# Minibinder substitutions against bacterial ribonuclease HII

The target is a bacterial ribonuclease HII, with the sequence: MARRGLARFDDGFRGRWGDLLGGVDEAGRGPLAGPVVAACVVLRPGTKLPGVRDSKAMTAPEREEALERIRVQAVAMGVGVGSVMEVDAFNIRMASLLAMRRAIEALGMTPQGFLVDGLDALVCDAPCEAVVDGDAKSLAVAAASVLAKVTRDAMMDEQAVSYPLYGFEHNKGYATPEHCEALRVHGPCGIHRKSFRPVRELLFVQEVLEGF

The starting minibinder has the sequence: MLIYELMIKNDDPDSEQAGMVNVVYIYREGDRKIAKIYPIDAEDADKGNLEKLIFLPENEEDVNNPRFLRAVKEVVEMLKALGATYSEKIFAQ

Predicted complex (target, then binder):
Amino acid sequence: MARRGLARFDDGFRGRWGDLLGGVDEAGRGPLAGPVVAACVVLRPGTKLPGVRDSKAMTAPEREEALERIRVQAVAMGVGVGSVMEVDAFNIRMASLLAMRRAIEALGMTPQGFLVDGLDALVCDAPCEAVVDGDAKSLAVAAASVLAKVTRDAMMDEQAVSYPLYGFEHNKGYATPEHCEALRVHGPCGIHRKSFRPVRELLFVQEVLEGF
Amino acid sequence: MLIYELMIKNDDPDSEQAGMVNVVYIYREGDRKIAKIYPIDAEDADKGNLEKLIFLPENEEDVNNPRFLRAVKEVVEMLKALGATYSEKIFAQ
């Protein structure tokens, strides 16, 4: 869509599938710590969500304000979590898809189709289409991106209380210079993703063994 | 006693898990089933070199809990649907 037509993009799929369209997105694939969180938001035609766009392009206050409008306007919302253990057990791609399935299951209803951000369509009871950069194209996916991001950020704020040495209240587990320095000085904590290379490398530090 | 193995290759070269295999082993120990989780280099997995496994106590989970077993089944379903690179072994009991 050459113009700002997030709702118009969705209406194209409603013509194929029906009025109730679910958007699916996740937050937290890149961080060194914490879960991946997925969300699904079901919208009817004509829904207005001023200010909702790609959640990465929004400030934290903008996302909070937008989430309140989403809560009021959405037909249904669902959140799903892929734990740190599941990231390490199944890899980040599978943990993200698992989180997305859980978000859909949490809706408590079945819309007439799903748009999923990214490259991987989901196996589910309704038509499903993967949309590359879907959070920039689809209103339902953009709404899901806001819900996923706000939810994951809140979870990381909670984890900062339990693990105060890493700056999770600021970096949300992403590999900022602050986080990487704390990781080097203090070592990994219980929510660090052990299968991610910067964390894994610290678990096999050879210089400790050379000291006899 | 080992009863189940799942290995999943990471095909994304830009991932922080690039060049790794995520491995789940499920063991029977008495009345318990224990999952052990090992993200290892793909070369070590191909050679069966398990000495380089990350083996931390907090990664163990009692798989008598059905939530983990459901997650394994769901992941296998998705791996099949996506045509992902994985292997699954069930050991006779």
């Amino acid at each position: 869509m050459a113009r700002r037509g997030l709702a118009r993009f969705d209406d194209g799929f409603r013509g194929r599938w029906g009025d109730l369209l679910g958007g699916v997105d996740e937050a937290g694939r890149g961080p060194l710590a914490g879960p991946v969180v997925a969300a699904c938001v079901v919208l009817r035609p004509g829904t207005k969500l001023p200010g909702v766009r790609d959640s990465k392009a929004m400030t934290a206050p903008e996302r909070e304000e937008a989430l309140e409008r989403i809560r009021v306007q959405a037909v249904a919302m669902g959140v799903g979590v892929g734990s740190v253990m599941e990231v390490d057990a199944f890899n980040i791609r599978m943990a993200s898809l698992l989180a997305m399935r859980r978000a859909i299951e949490a809706l408590g209803m079945t819309p007439q189709g799903f748009l999923v951000d990214g490259l991987d369509a989901l196996v589910c009871d309704a038509p499903c289409e993967a949309v590359v950069d879907g959070d920039a194209k689809s209103l339902a996916v953009a709404a899901a991106s806001v819900l996923a991001k706000v939810t994951r950020d809140a979870m990381m704020d909670e984890q900062a209380v339990s693990y105060p040495l890493y700056g999770f209240e600021h970096n949300k587990g992403y590999a900022t210079p602050e986080h990487c320095e704390a990781l080097r000085v203090h070592g990994p904590c219980g929510i660090h993703r052990k299968s991610f290379r910067p964390v894994r490398e610290l678990l096999f530090v050879q210089e400790v063994l050379e000291g006899f | 006693m080992l009863i189940y193995e799942l290995m999943i290759k990471n095909d994304d070269p830009d991932s922080e898990q690039a060049g790794m295999v995520n491995v789940v082993y499920i063991y029977r120990e008495g009345d318990r089933k224990i999952a052990k989780i090992y993200p290892i280099d793909a070369e070590d997995a191909d050679k069966g070199n398990l000495e380089k496994l990350i083996f931390l106590p907090e990664n163990e989970e009692d798989v008598n809990n059905p939530r983990f077993l459901r997650a394994v089944k769901e992941v296998v379903e998705m791996l099949k649907a996506l045509g992902a690179t994985y292997s699954e072994k069930i050991f006779a009991q």

All structures and binding changes described here are predictions of a computational model, not experimental observations.

## Helix 2 and strands 3 and 4

E74->D in the binder, when compared with the starting design, produces equivalent predicted binding. In helix 2, E74 rests on target L98 and lies near the like-charged target E105. The shorter aspartate gives up both and instead meets target R101, forming a salt bridge, while binder M78 loses contact with R101 and binder I54 with target F204. These gains and losses may cancel, and the starting design remains the incumbent.

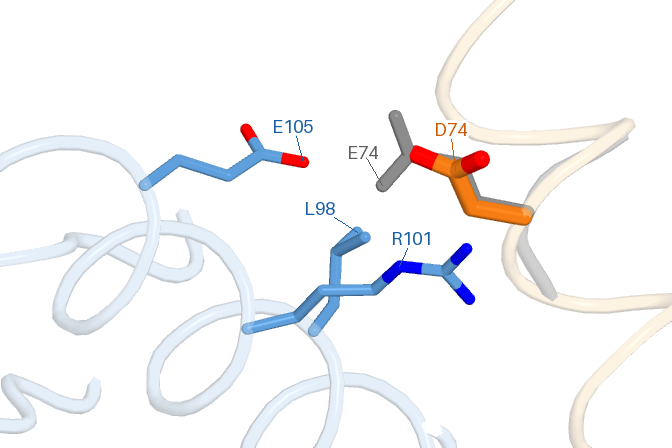
E74->D beside target L98, R101 and E105, with the old side chain in gray, the new one in orange and target residues in blue. Here and below, any dashes link polar atoms that lie close in one sampled model; the text goes by what most predictions agree on, which may be fewer bonds.

With N59->I in place, modelled binding to the target is stronger than for the incumbent. The polar N59, on strand 4, only grazes target D88 and K194, whereas isoleucine settles against target M85. Pairing a branched hydrocarbon with methionine plausibly shields nonpolar surface from water. Other contacts shift as well: binder N22 reaches target A89, binder K52 touches target F204 and hydrogen-bonds through its backbone to target R200, and binder E58 no longer lies against target K194. This variant becomes the incumbent.

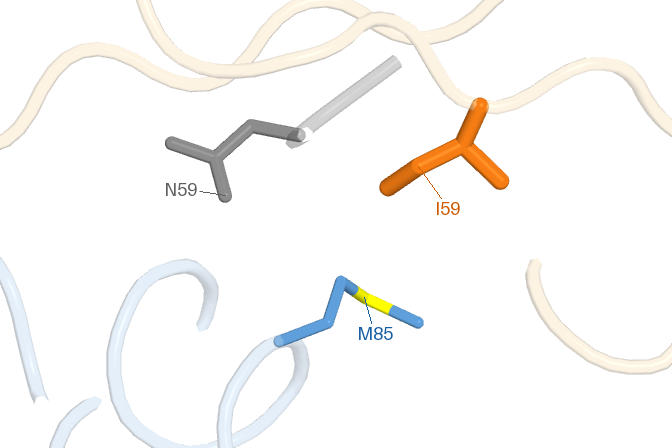
N59->I beside target M85, with the old binder superimposed on the new pose.

Applied together, P39->I, E74->L and L79->A are predicted to be beneficial for binding the target. On strand 3, I39 keeps the proline's contact with target S195 and lies against target R200, although the backbone hydrogen bond to R200 is lost. In the incumbent, E74 forms a salt bridge with target R101 but sits near target E105. Leucine removes both charge interactions and lies along target L98 and R101. A79, in helix 2, largely withdraws from target M94, which binder I8 now contacts.

Elsewhere, the backbone of binder E16 gains a hydrogen bond to target R200, while binder A18 and D41 lose their polar links to target R197. This comparison cannot assign the improvement to any one substitution, and all three pass into the new incumbent.

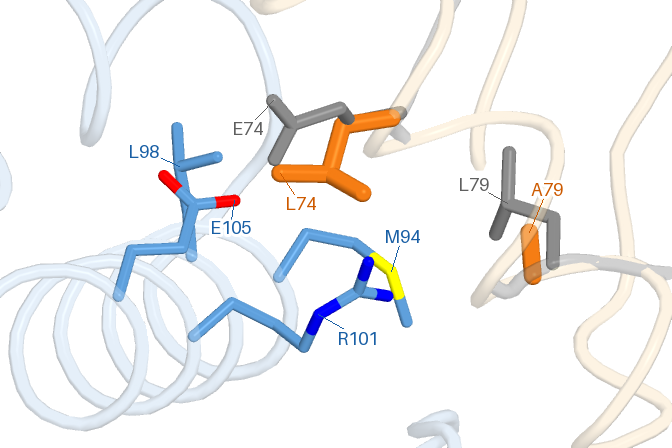
E74->L and L79->A beside target M94, L98, R101 and E105.

## The helical face and the sheet

M78->Q in the binder, when compared with the incumbent, produces equivalent predicted binding. M78, in helix 2, lies against target L97 and L98. Glutamine keeps L97, trades L98 for target L122, and hydrogen-bonds to the backbone of target A121 and V123, while binder A71 and V75 take up contact with L98. The new hydrogen bonds may only repay the cost of removing an amide from water. M78 is retained.

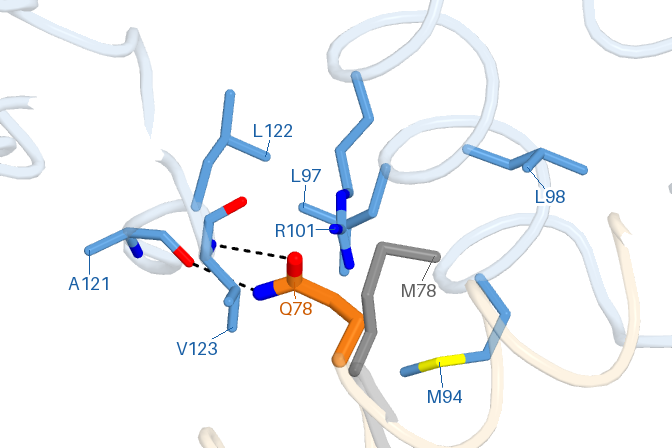
M78->Q among target M94, L97, L98, R101, A121, L122 and V123.

With R67->K in place, computed binding is about the same as for the incumbent. R67, in helix 2, sits near the positive charge of target R102, whereas lysine makes no persistent contact with the target. Any repulsion relieved is probably small, as expected for flexible charged side chains that water can screen. R67 stays.

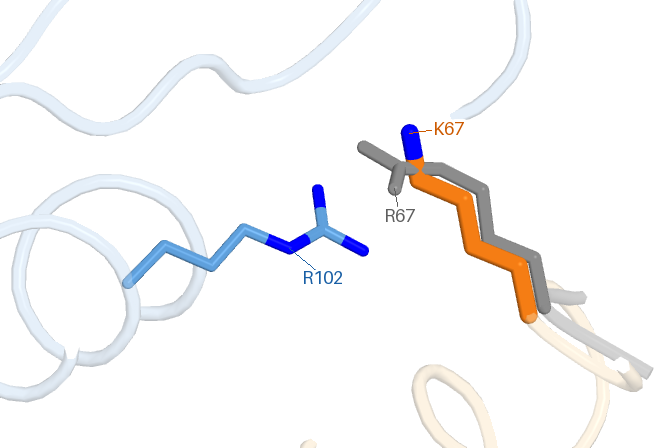
R67->K near target R102.

Applied to this binder, M20->W is predicted to be neutral for binding. Methionine and tryptophan at this strand 2 position both rest on target R200, and binder N10 gains a contact with target N91. An indole ring can pair well with arginine, but here the larger side chain finds no additional partner, which may explain the lack of benefit. M20 is kept.

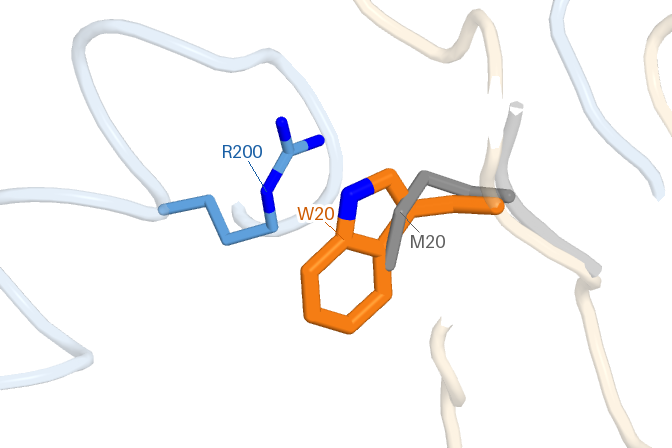
M20->W beside target R200.

L56->M, when compared with the incumbent, produces equivalent modelled binding. On strand 4, both side chains lie against target D88, K194 and S195, and binder N22 picks up a contact with target A89. This polar patch appears to accept a branched or a linear nonpolar side chain equally well. The incumbent keeps L56.

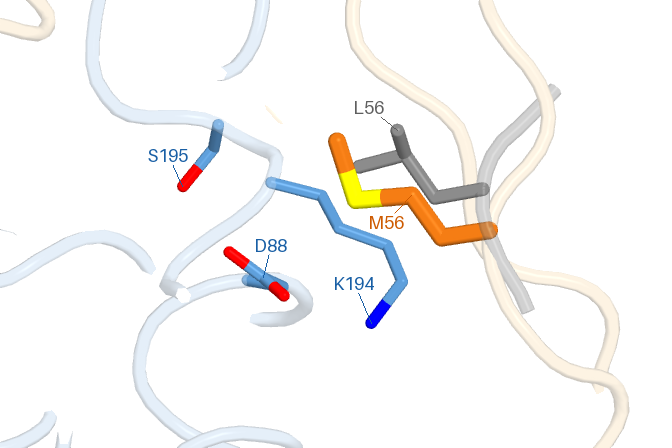
L56->M against target D88, K194 and S195.

With L74->E in place, predicted binding is about the same as for the incumbent. Restoring glutamate preserves contact with target L98 and replaces the leucine's packing on target R101 with a salt bridge, at the price of lying near target E105 again. Binder V75 also reaches L98. The reversal suggests that E74->L is not essential to the earlier three-substitution gain, though L74 stays in the incumbent.

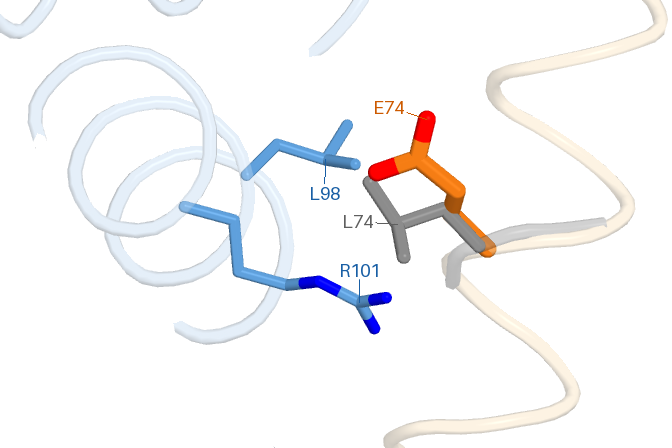
L74->E beside target L98 and R101.

## The loop after strand 1 and the surrounding contacts

Applied together, S15->Y, I59->L and L82->D are predicted to be neutral for binding. In the binder's loop, S15 only brushes target I92, whereas tyrosine lies against target R29, G30 and I92 and hydrogen-bonds to R29. Binder D12 also forms a salt bridge with R29. L59 preserves the contact with target M85. In helix 2, however, D82 replaces the leucine's packing on target D120 with a close approach of two negative charges. A gain in the loop may be offset by this repulsion, but the effects are not separated, and none of the three is adopted.

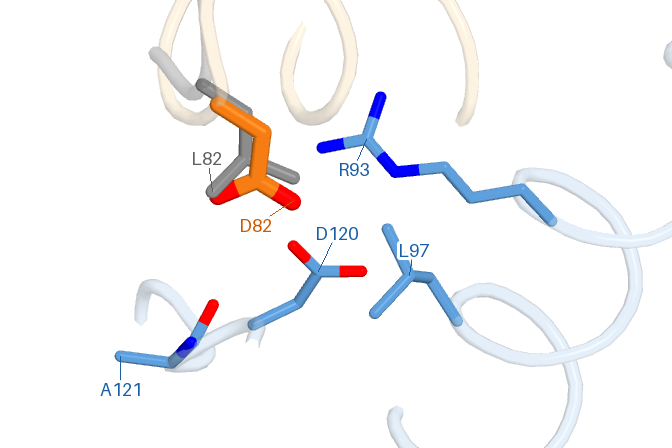
L82->D near target R93, L97, D120 and A121.

E16->D in the binder, when compared with the incumbent, produces equivalent computed binding. The shorter loop residue loses the salt bridge with target R197. It still rests on target F196 and P198, and its backbone still hydrogen-bonds to the backbone of R197 and to target R200. The seating of the loop therefore seems to matter more than this ion pair. E16 is retained.

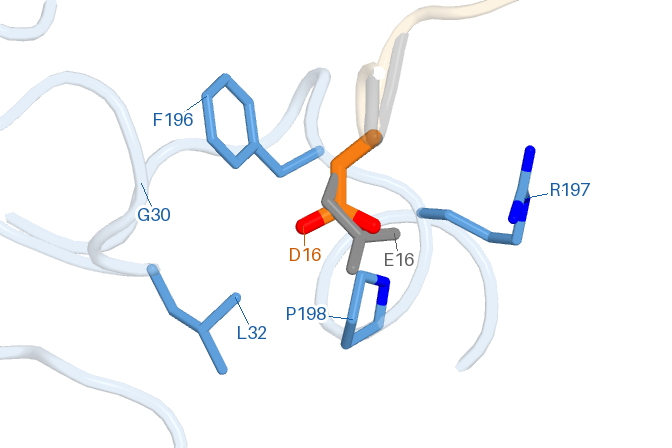
E16->D near target G30, L32, F196, R197 and P198.

With V75->I in place, binding is expected to be about the same as for the incumbent. V75, in helix 2, contacts target F90 and M94, and the extra carbon of isoleucine extends its reach to target L98. This hydrophobic patch accommodates either β-branched residue, and the added contact may bury too little surface to matter. V75 stays.

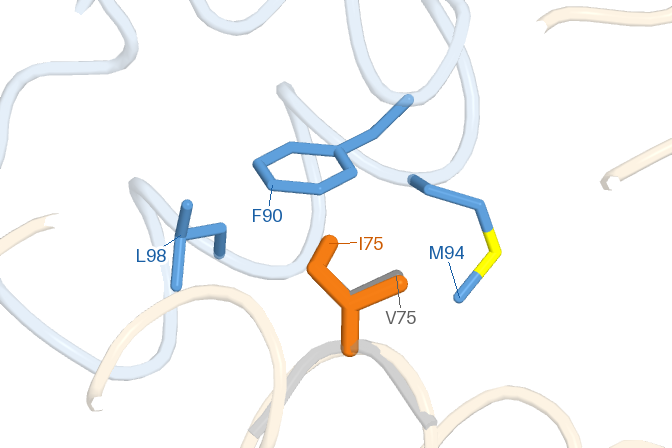
V75->I against target F90, M94 and L98.

Applied together, N10->L, F55->N and A79->Q are predicted to be detrimental to binding. On strand 1, N10 only skims target N91 and I92, while leucine lies against target N91 and R93. Position 55, on strand 4, has no lasting target contact as either residue. Q79 reaches target M94, which alanine scarcely does.

The variant gains contacts, so simple loss of interface does not explain the result. Leucine beside polar residues and an amide beside methionine may be poor matches, or removing the phenylalanine may unsettle the binder's own fold. No single substitution can be blamed, and the incumbent is unchanged.

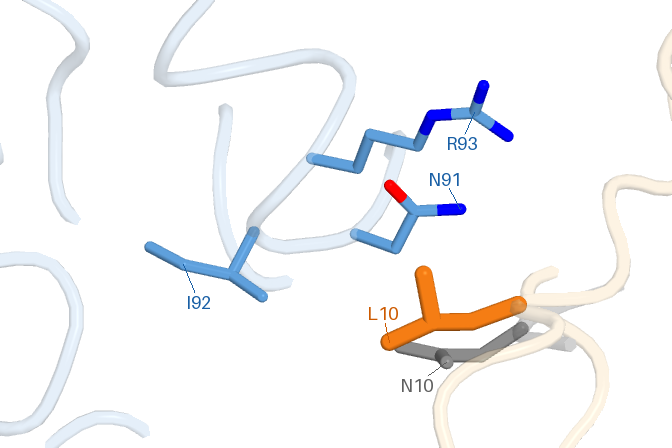
N10->L beside target N91, I92 and R93.

L74->D, when compared with the incumbent, produces equivalent predicted binding. Aspartate gives up the leucine's packing on target L98 and R101 and forms a salt bridge with R101. Leucine, glutamate and aspartate thus perform alike at this helix 2 position, perhaps because arginine offers both an aliphatic stem and a charged tip. L74 is kept.

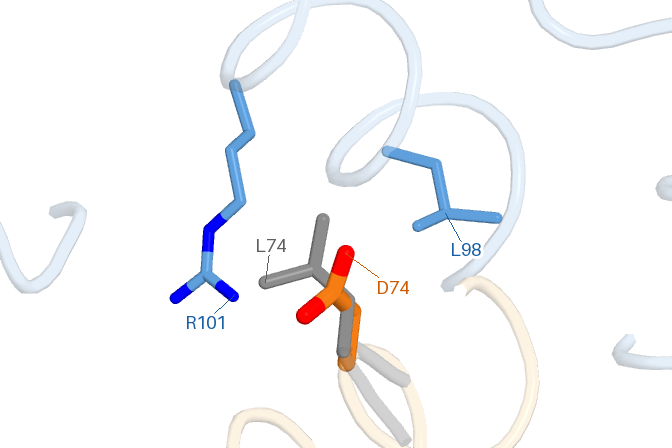
L74->D beside target L98 and R101.

## Around target F90 and M94 and the adjacent loops

With V23->D in place, modelled binding is about the same as for the incumbent. V23, on strand 2, makes only a glancing contact with target A89, and aspartate makes no consistent contact at all. Binder L6 and N22 lose target F90, and binder I8 loses target M94. In exchange, binder N22 and L56 gain A89, and binder K52 gains target F204. The interface appears to absorb the change through small rearrangements, and V23 stays.

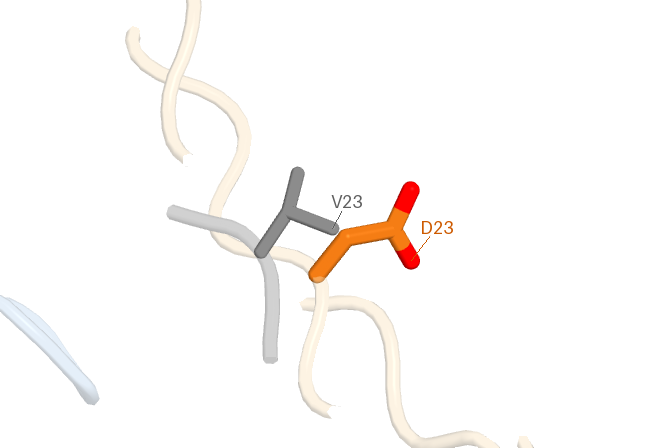
V23->D, with no target residue close enough to be drawn.

Applied together, E16->K, Q17->N and F68->R are predicted to be detrimental to binding. K16 loses everything the glutamate provides: packing on target F196 and P198, the salt bridge with target R197, and the backbone hydrogen bonds to R197 and target R200. Its loop neighbor Q17 hydrogen-bonds to the backbone of target V87 and I92 and to target S195, while nestling among target N91, I92, S195 and F196. The shorter N17 replaces that network with hydrogen bonds to the S195 backbone and to R200.

In helix 2, R68 abandons the phenylalanine's contacts with target A89 and F90 and only brushes target M85. Binder A71 also loses F90, and binder M20 loses R200. A positive charge facing arginines, a shortened amide and a lost aromatic contact are all plausible causes, but none is isolated. The variant is not carried forward.

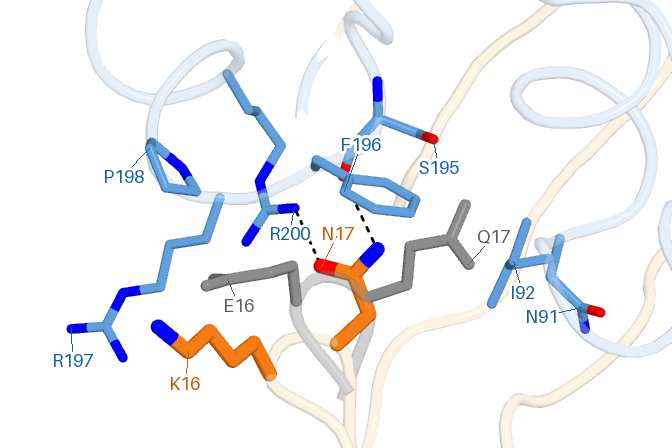
Q17->N and E16->K near target N91, I92, S195, F196, R197, P198 and R200.

A79->L in the binder, when compared with the incumbent, produces equivalent computed binding. Restoring leucine in helix 2 recovers the contact with target M94. Binder M78 and L82 also reach M94, while binder I8 loses it, so the methionine seems to be covered adequately either way. A79 is retained. Since reversing either position 74 or position 79 is neutral, P39->I is a plausible source of the three-substitution gain, although it is never tested alone.

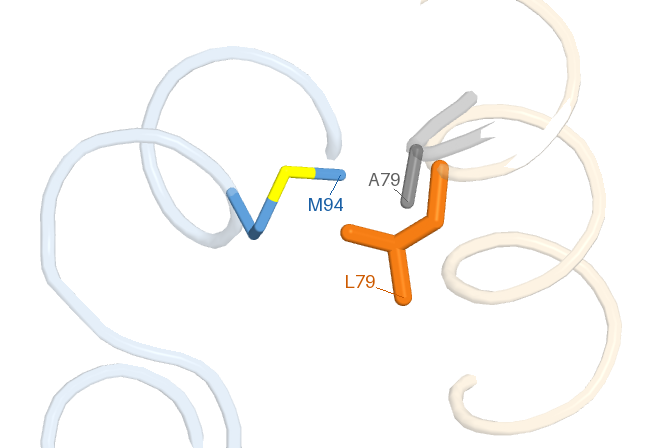
A79->L beside target M94.

With I8->L in place, predicted binding is about the same as for the incumbent. Both isomers, on strand 1, lie against target F90 and M94. Binder N10 gains contact with target N91, and binder P57 with target K194, without evident benefit. The position appears insensitive to where the side chain branches, and I8 stays.

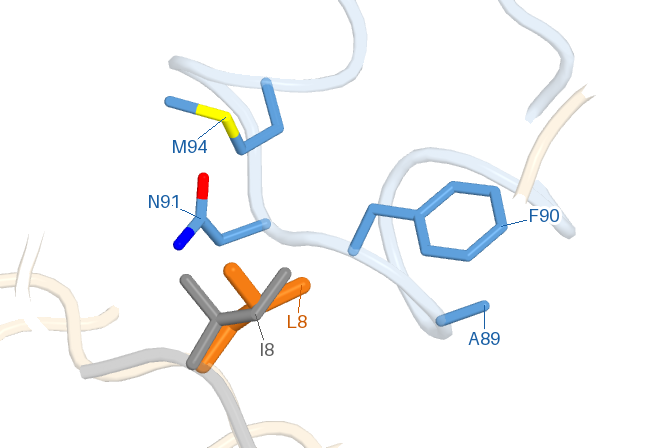
I8->L near target A89, F90, N91 and M94.

## The complete interface

The best design carries P39->I, N59->I, E74->L and L79->A. It is predicted to bind far better than the starting design, and its interface is modelled with confidence.

Its sequence is: MLIYELMIKNDDPDSEQAGMVNVVYIYREGDRKIAKIYIIDAEDADKGNLEKLIFLPEIEEDVNNPRFLRAVKLVVEMAKALGATYSEKIFAQ

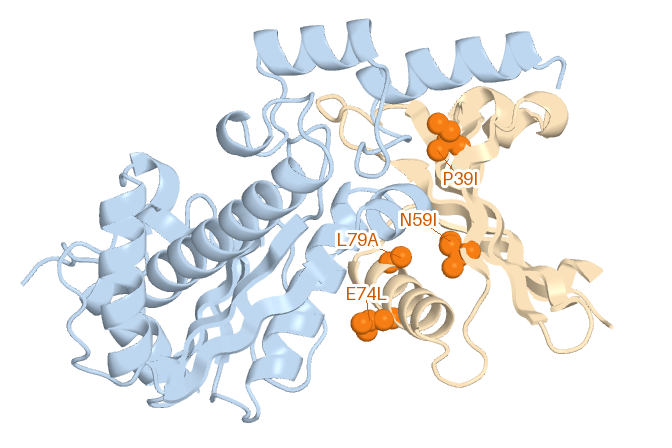
The whole final complex, with the target in pale blue, the binder in pale orange and the side chains that differ from the start as orange spheres.

The predictions favor a nonpolar surface around target F90 and M94, supplied by binder L6, I8, F68, A71, V72 and V75. Binder V24 and I37 extend it to target A89. The clearest single gain comes from a hydrophobic side chain at binder position 59, against target M85, where isoleucine is preferred to asparagine. Isoleucine at binder position 39, against target S195 and R200, is supported less directly.

The favored designs also seat the binder's loop against target residues 195 to 200. Either glutamate or aspartate serves at binder position 16, while Q17 bridges to the backbone of target V87 and I92. Binder N22 adds a hydrogen bond to the backbone of target D88.

Binder positions 20, 56, 67, 74 and 78 tolerate the alternatives tried, and position 79 accepts alanine or leucine. Extra bulk, salt bridges or hydrogen bonds at these sites bring no predicted gain. The combinations to avoid are lysine at 16 with asparagine at 17 and arginine at 68, which strips contacts from both the loop and the F90 patch, and leucine at 10 with asparagine at 55 and glutamine at 79, which adds contacts yet weakens predicted binding.